# Mutating a nanobody against a DUF4180 protein

The target, a DUF4180 domain-containing protein from Chloroflexota: MADTLTTIQGVQMLVCAPDGKKLTGESEAVELIGETMYHGVDWILMPVERLDANFFQLKNRLAGHIIQKFVTYRKRLVILGDISSYVEQSSAFKAFVAETNRGTQIWFLKDLTELAARLEHMQQRECQ

The starting binder, a nanobody: QVQLQESGGGLVQPGGSLRLSCAASGRTVSTDLMSWFRQAPGKEREFVAVATGGGGPTFYADSVQGRFTVSRDDAKNTVYLQMNSLKPEDTAVYYCAIQRRINPFRVYQYWGQGTQVTVSA

Structure prediction before any mutation:
Amino acid sequence: MADTLTTIQGVQMLVCAPDGKKLTGESEAVELIGETMYHGVDWILMPVERLDANFFQLKNRLAGHIIQKFVTYRKRLVILGDISSYVEQSSAFKAFVAETNRGTQIWFLKDLTELAARLEHMQQRECQ
Amino acid sequence: QVQLQESGGGLVQPGGSLRLSCAASGRTVSTDLMSWFRQAPGKEREFVAVATGGGGPTFYADSVQGRFTVSRDDAKNTVYLQMNSLKPEDTAVYYCAIQRRINPFRVYQYWGQGTQVTVSA
């Protein structure tokens, strides 16, 4: 499956295919950011399947380095799927997810229902 | 509305240099992302470099890192691509693009018409 452009709640997003190239480092993040620039979108929907186990091991600093690339390019990354096993096995990762989710640029969300609710709230603030 | 015109392309020997320019007209683009893409024959258009607005950082594709430098002159509404140590695989049509953020959910994108760069012995 190829990555696709999809509109969710009126927001055009680059939706990454679950079986696509894994996001294993900053180089892969730059490639993906380039794809968003080619298509003229800021939002990326990343299924958890595109991340490997190293992303969830905070001591290697990989998640932070990858996320910082998206923040620097003003790209919004939504990591979609079930991460409960990683959260339950690491209080550091649980805190990282909670803190990251308080912002507006990087979200760890379980499903599309949660994404739609967050987008709606953000859109209401923007229209005010 | 923004209109983009690239210039500076041409034929160059391997190891040579070229400087591409992309002049924006219509509106001030100082806060927009200004980027370069290229498309070689039979290939998809690929990212080359970006200059973020407001004096922000620059970023490059791995294939050009260390050889290409993007810069902008906001007073002239112009972005440049300095291409050094050119290789035959750099042969492509080079396109300038601007991404203008309207709000957190909407980005407008504008493309130039492209300028040909040919690197051959």

The site spans the target's helical stretch from Ser27 to Tyr38, the neighbouring Gly40 to Trp43, Thr72 to Arg76, and a patch formed by Val11, Met122, Gln123 and Glu126. The binder meets it with framework residues and two loops, CDR2 and CDR3. Numbering is sequential, not an antibody scheme.

All structures and binding effects here are computed and may be mistaken. Every mutation is in the binder, and each mutant is compared with the reference, the best design so far.

## Val107→Lys

Val107 in CDR3 rests against the target's Gly40 and Asp42. What does lysine do here?

It is predicted to weaken binding. Although a positive charge might pair with Asp42, the mutant has no reliable modelled pose, so the cause is unclear.

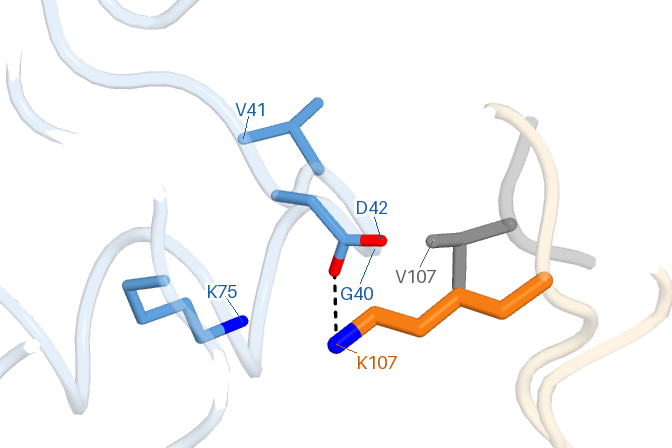
Val107→Lys near target Gly40, Asp42 and Lys75, with the old side chain gray, the new one orange and target residues blue. Each close-up shows one of several predicted models, with close polar atoms joined by dashes; some don't hold up in repeat predictions, and the text doesn't count them.

## Gln99→Asn

Gln99 in CDR3 touches the target's Met37 and hydrogen-bonds to its backbone and to Lys75. What if the side chain is one carbon shorter?

The modelled interaction gets stronger, and this mutant becomes the reference. Asn99 keeps only the Met37 backbone bond, and the binder's Phe47 and Gln109 each lose a contact. Perhaps the shorter amide makes that bond with less strain.

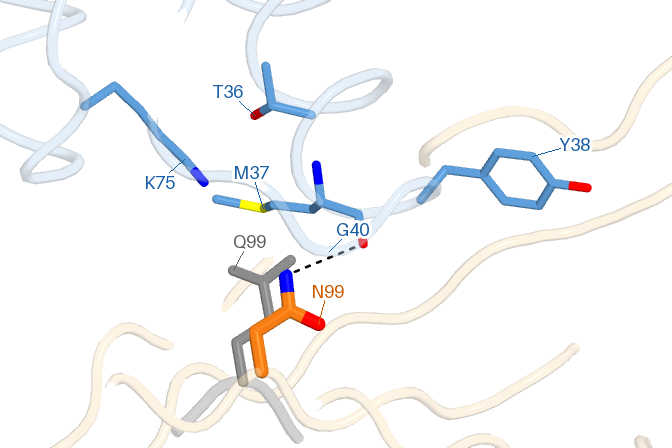
Gln99→Asn with target Met37, Tyr38 and Lys75.

## Pro57→Phe

Pro57 in CDR2 lies against the target's Thr72. How does an aromatic ring fare?

It is expected to hurt. Phe57 still touches Thr72, but the binder's Arg101 loses its packing on target Asp42 and its bond to the Tyr73 backbone. The bulk may shift how the binder sits.

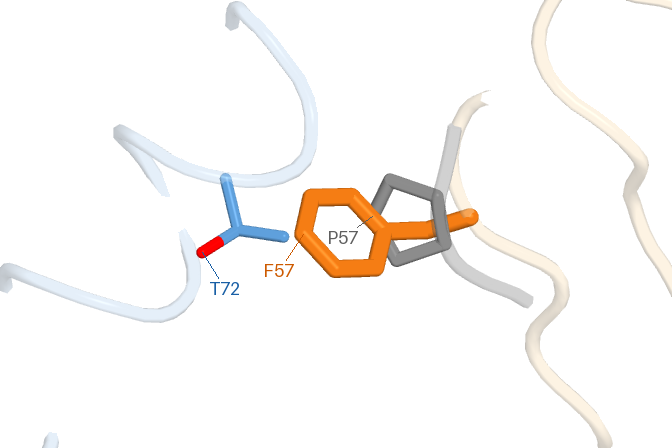
Pro57→Phe beside target Thr72.

## Val107→His

Can histidine replace Val107 against the target's Gly40 and Asp42?

The change is predicted to diminish binding sharply. As with lysine, no dependable pose emerges. Larger polar side chains may fit this spot poorly.

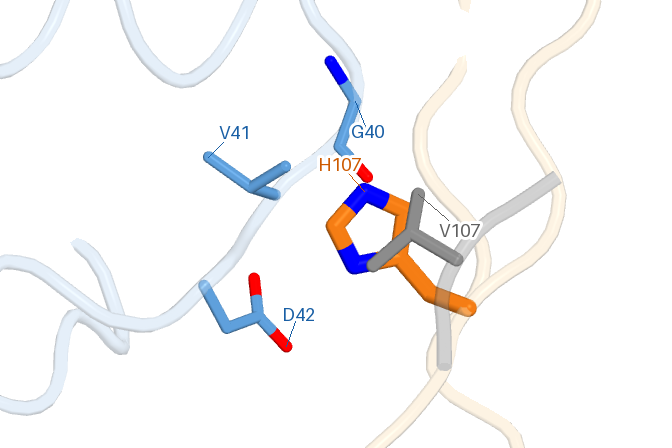
Val107→His near target Gly40, Val41 and Asp42.

## Tyr108→Leu

Tyr108 in CDR3 has no lasting contact with the target. Does replacing it with leucine matter?

The mutation is predicted to boost binding and joins the reference. Leu108 makes no lasting contact either, so the interface offers no explanation. An effect on loop shape is possible.

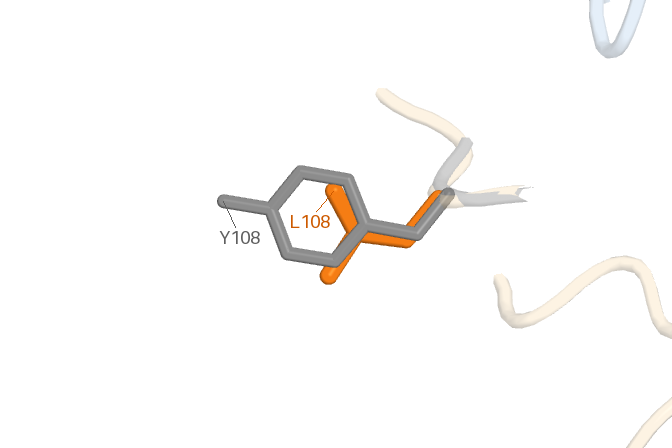
Tyr108→Leu, with no target residue close enough to draw.

## Phe105→Tyr

Phe105 in CDR3 nestles among the target's Val11, Trp43, Met122, Gln123 and Glu126. What does an added hydroxyl do?

The modelled interaction gets weaker. Yet Tyr105 keeps those neighbours, hydrogen-bonds to Glu126 and makes a backbone bond with target Gln12. These bonds may not repay the cost of taking a hydroxyl out of water and into a largely oily pocket.

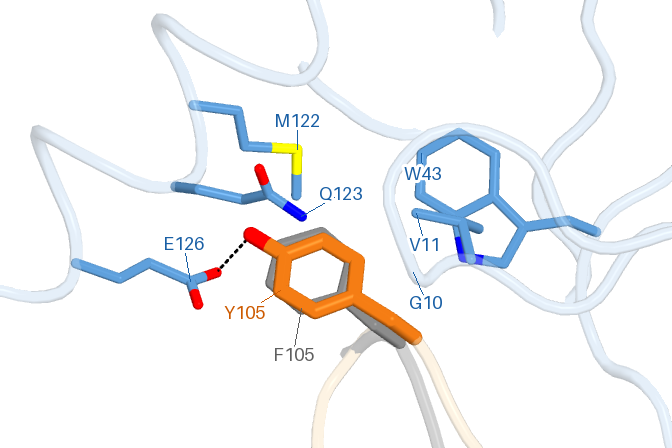
Phe105→Tyr among target Val11, Trp43, Met122 and Glu126.

## Leu33→Asp

Leu33 in CDR1 touches the target's Met37. What follows from swapping it for an acid?

This is expected to help, and the reference takes on Asp33. It trades the Met37 contact for a salt bridge with target Arg74, while the binder's Val50 leaves target Tyr73. A negative charge plausibly suits this basic edge, where the binder's Arg101 also approaches Arg74 and Lys75.

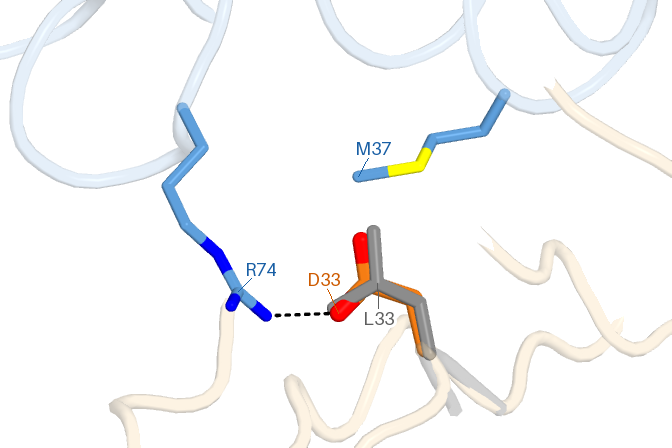
Leu33→Asp with target Met37 and Arg74.

## Asn99→Asp

Asn99 hydrogen-bonds to the target's Met37 backbone. Will an acid of the same shape serve?

Asp99 is predicted to weaken binding. It only grazes Met37 and Gly40, and the binder's Gln109 loses its bond to the target's Tyr38 backbone. The likely reason is that aspartate, unlike either amide, cannot donate a hydrogen bond to a backbone carbonyl.

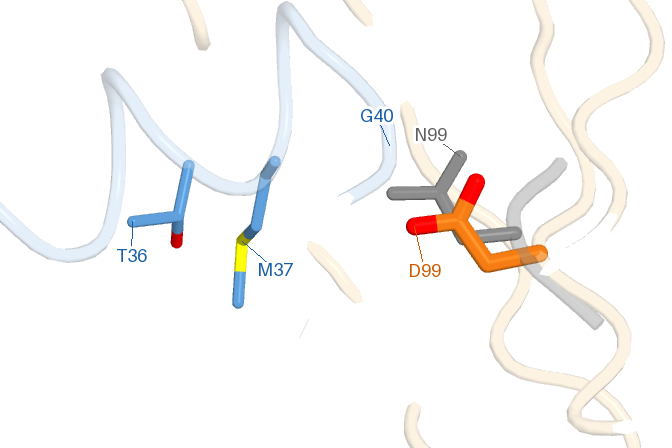
Asn99→Asp near target Thr36, Met37 and Gly40.

## Arg101→Tyr

Arg101 in CDR3 forms a salt bridge with the target's Asp42, touches Arg74 and bonds to the Tyr73 backbone. It also sits near the like charges of Arg74 and Lys75. What happens with neutral tyrosine?

The modelled interaction gets much weaker. Tyr101 touches Asp42 and hydrogen-bonds to Lys75, but the salt bridge, backbone bond and Arg74 contact are gone. They apparently outweigh any repulsion that arginine brings.

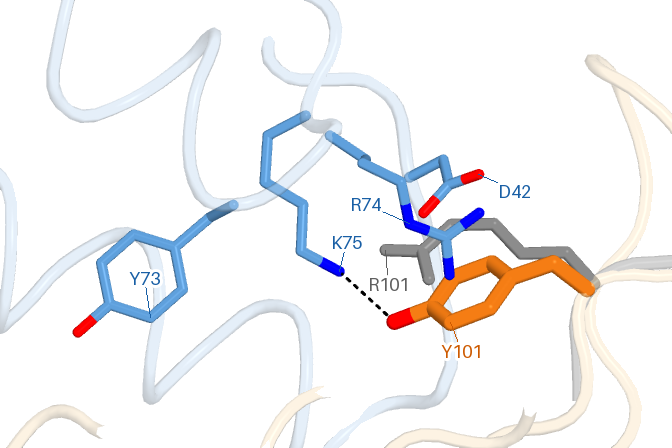
Arg101→Tyr with target Asp42, Tyr73, Arg74 and Lys75.

## Pro57→Ser

In the current reference, Pro57 leans on the target's Tyr73. How does serine compare?

Predicted binding is about the same, and proline stays. Ser57 keeps the Tyr73 contact. Together with the phenylalanine result, this suggests that small size matters more than proline's rigidity.

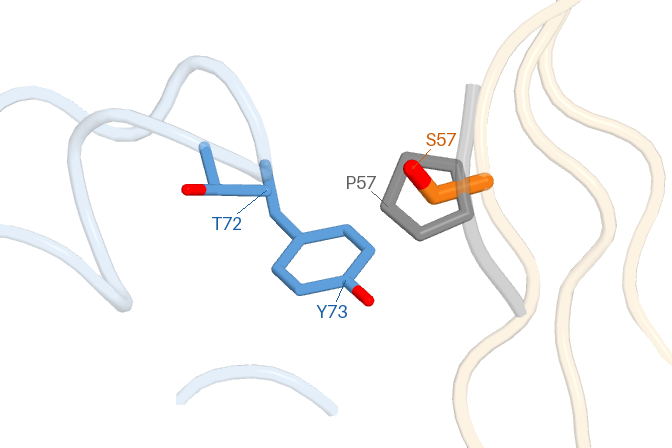
Pro57→Ser beside target Thr72 and Tyr73.

## Phe59→Leu/Pro104→Arg/Val107→Leu

Phe59 in CDR2 covers the target's Val30, Ile33 and Tyr73. Pro104 in CDR3 touches target Met122 and Glu126 and bonds to Trp43 through its backbone. Val107 meets target Gly40 and Asp42. What do the three mutations do together?

They are predicted to strengthen binding, and all enter the reference. Leu59 keeps the same partners, and Leu107 adds target Val41. Arg104 retains proline's contacts, forms a salt bridge with Glu126 and lies against target Arg76 despite their like charges. The binder's Arg101 loses its Tyr73 bond. The new bridge is a plausible contributor, but no mutation can be credited alone.

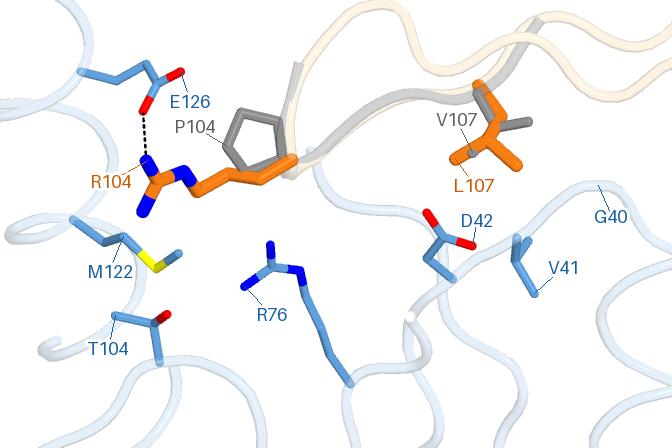
Pro104→Arg and Val107→Leu with target Gly40, Val41, Asp42, Arg76, Met122 and Glu126.

## Phe105→Leu

Phe105 occupies the pocket lined by the target's Val11, Trp43 and Met122. What if leucine takes its place?

The modelled interaction hardly changes, so phenylalanine remains. Leu105 reaches the same residues, suggesting that the pocket favors a nonpolar side chain without requiring a ring.

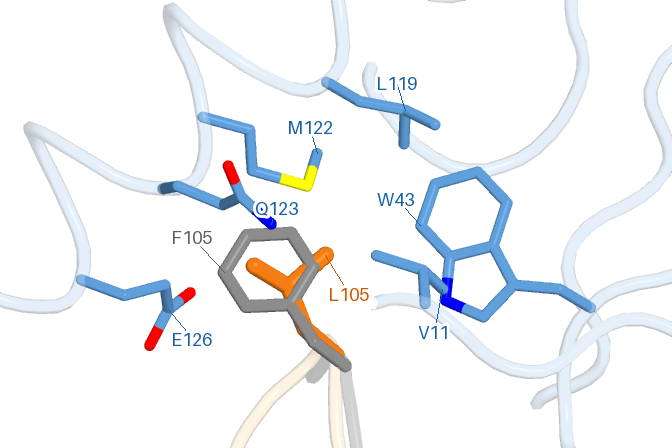
Phe105→Leu among target Val11, Trp43, Leu119 and Met122.

## Leu59→Pro/Arg104→Phe/Leu107→Lys

Leu59 contacts the target's Val30, Ile33 and Tyr73. Arg104 pairs with target Glu126 and bonds to Trp43, while Leu107 lies along target Gly40 to Asp42. How does this triple mutant fare?

It is expected to hurt badly. Pro59 keeps only Tyr73, and the binder's Thr58 loses its backbone bond to that residue. Phe104 packs into its patch without the salt bridge or Trp43 bond. Lys107 gains a bridge to Asp42 but sits near target Lys75, and the binder's Arg101 loses packing. Any of these could contribute, and lysine at 107 is already predicted to hurt on its own.

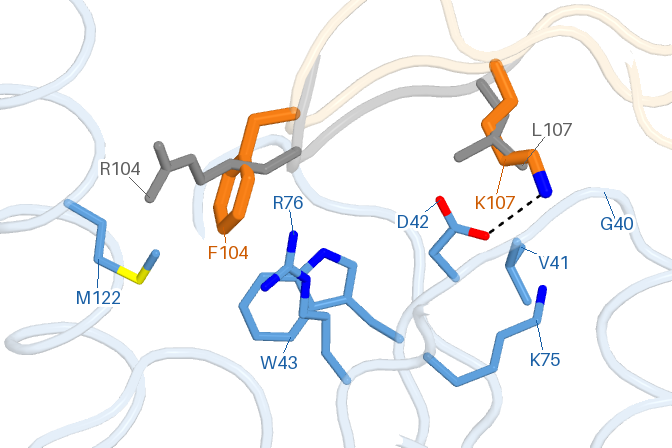
Arg104→Phe and Leu107→Lys with target Asp42, Trp43, Lys75, Arg76 and Met122.

## Leu107→Ala

Leu107 spans the target's Gly40, Val41 and Asp42. What does trimming it to alanine do?

Predicted binding holds roughly steady, and the reference keeps leucine. Ala107 merely brushes Gly40, while the binder's Arg101 regains its bond to target Tyr73. Packing at 107 seems to add little, or the restored bond compensates.

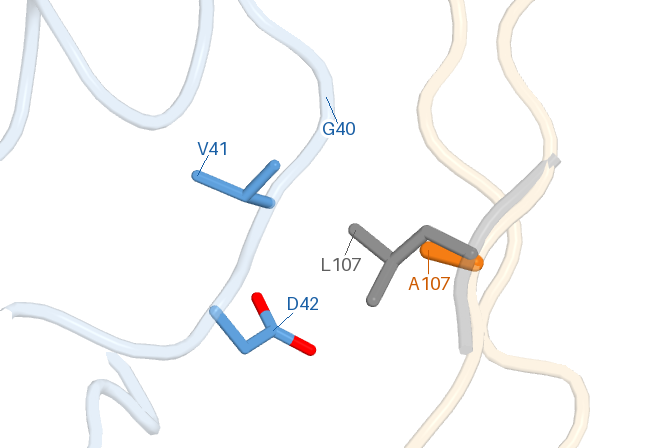
Leu107→Ala near target Gly40, Val41 and Asp42.

## Leu59→Met

Leu59 sits against the target's Val30, Ile33 and Tyr73. How does the more flexible methionine do?

It is expected to make little difference, and leucine is retained. Met59 touches the same residues. Elsewhere, the binder's Arg101 recovers its Tyr73 bond and Phe47 leaves target Met37. This patch appears to accept several sizeable nonpolar side chains.

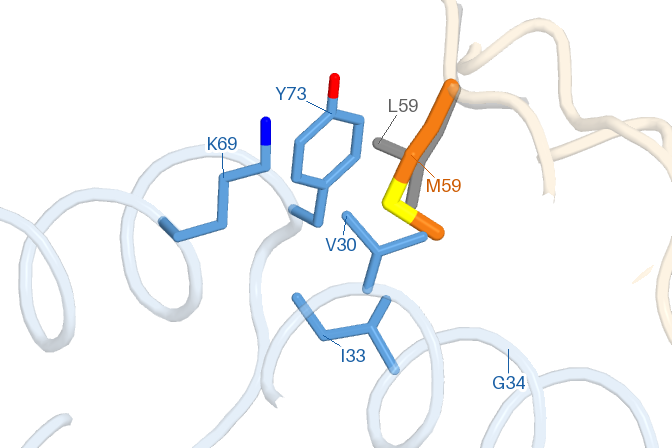
Leu59→Met with target Val30, Ile33 and Tyr73.

## The resulting design

The best design overall: QVQLQESGGGLVQPGGSLRLSCAASGRTVSTDDMSWFRQAPGKEREFVAVATGGGGPTLYADSVQGRFTVSRDDAKNTVYLQMNSLKPEDTAVYYCAINRRINRFRLLQYWGQGTQVTVSA

It carries Leu33→Asp/Phe59→Leu/Gln99→Asn/Pro104→Arg/Val107→Leu/Tyr108→Leu and is predicted to bind far more strongly than the starting nanobody, with a confidently modelled interface. The salt bridge from Asp33 to target Arg74 is absent from this model, so that explanation remains tentative.

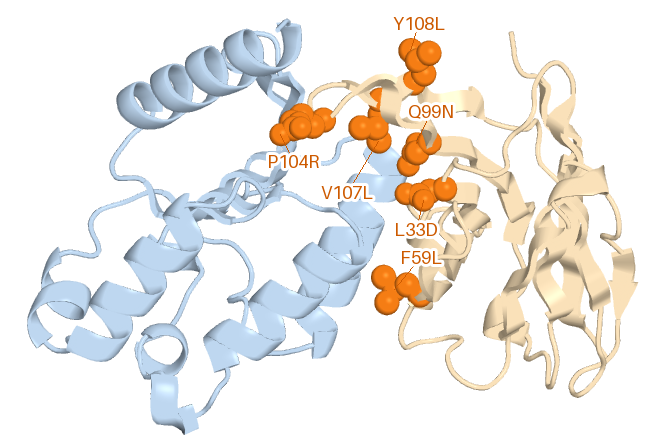
The whole final complex, with the target pale blue, the binder pale orange and the side chains that differ from the start as orange spheres.

## What this target wants

The modelled interface rests on the binder's Phe37, Arg45, Phe47, Val50 and Trp111 covering the target's Met37 and Tyr38, though these positions are untested. Nearby, the predictions favor a short amide at binder position 99 for the Met37 backbone, and arginine at 101 for target Asp42. They favor phenylalanine or leucine at 105 in the pocket by target Trp43, leucine or methionine at 59, and small residues at 57. Position 107 accepts alanine, valine or leucine.

Asp33 and Leu108 are also favored, for less certain reasons, while Arg104 facing target Glu126 has support only in combination. The predictions argue against phenylalanine at 57, aspartate at 99, tyrosine at 101 or 105, and lysine or histidine at 107.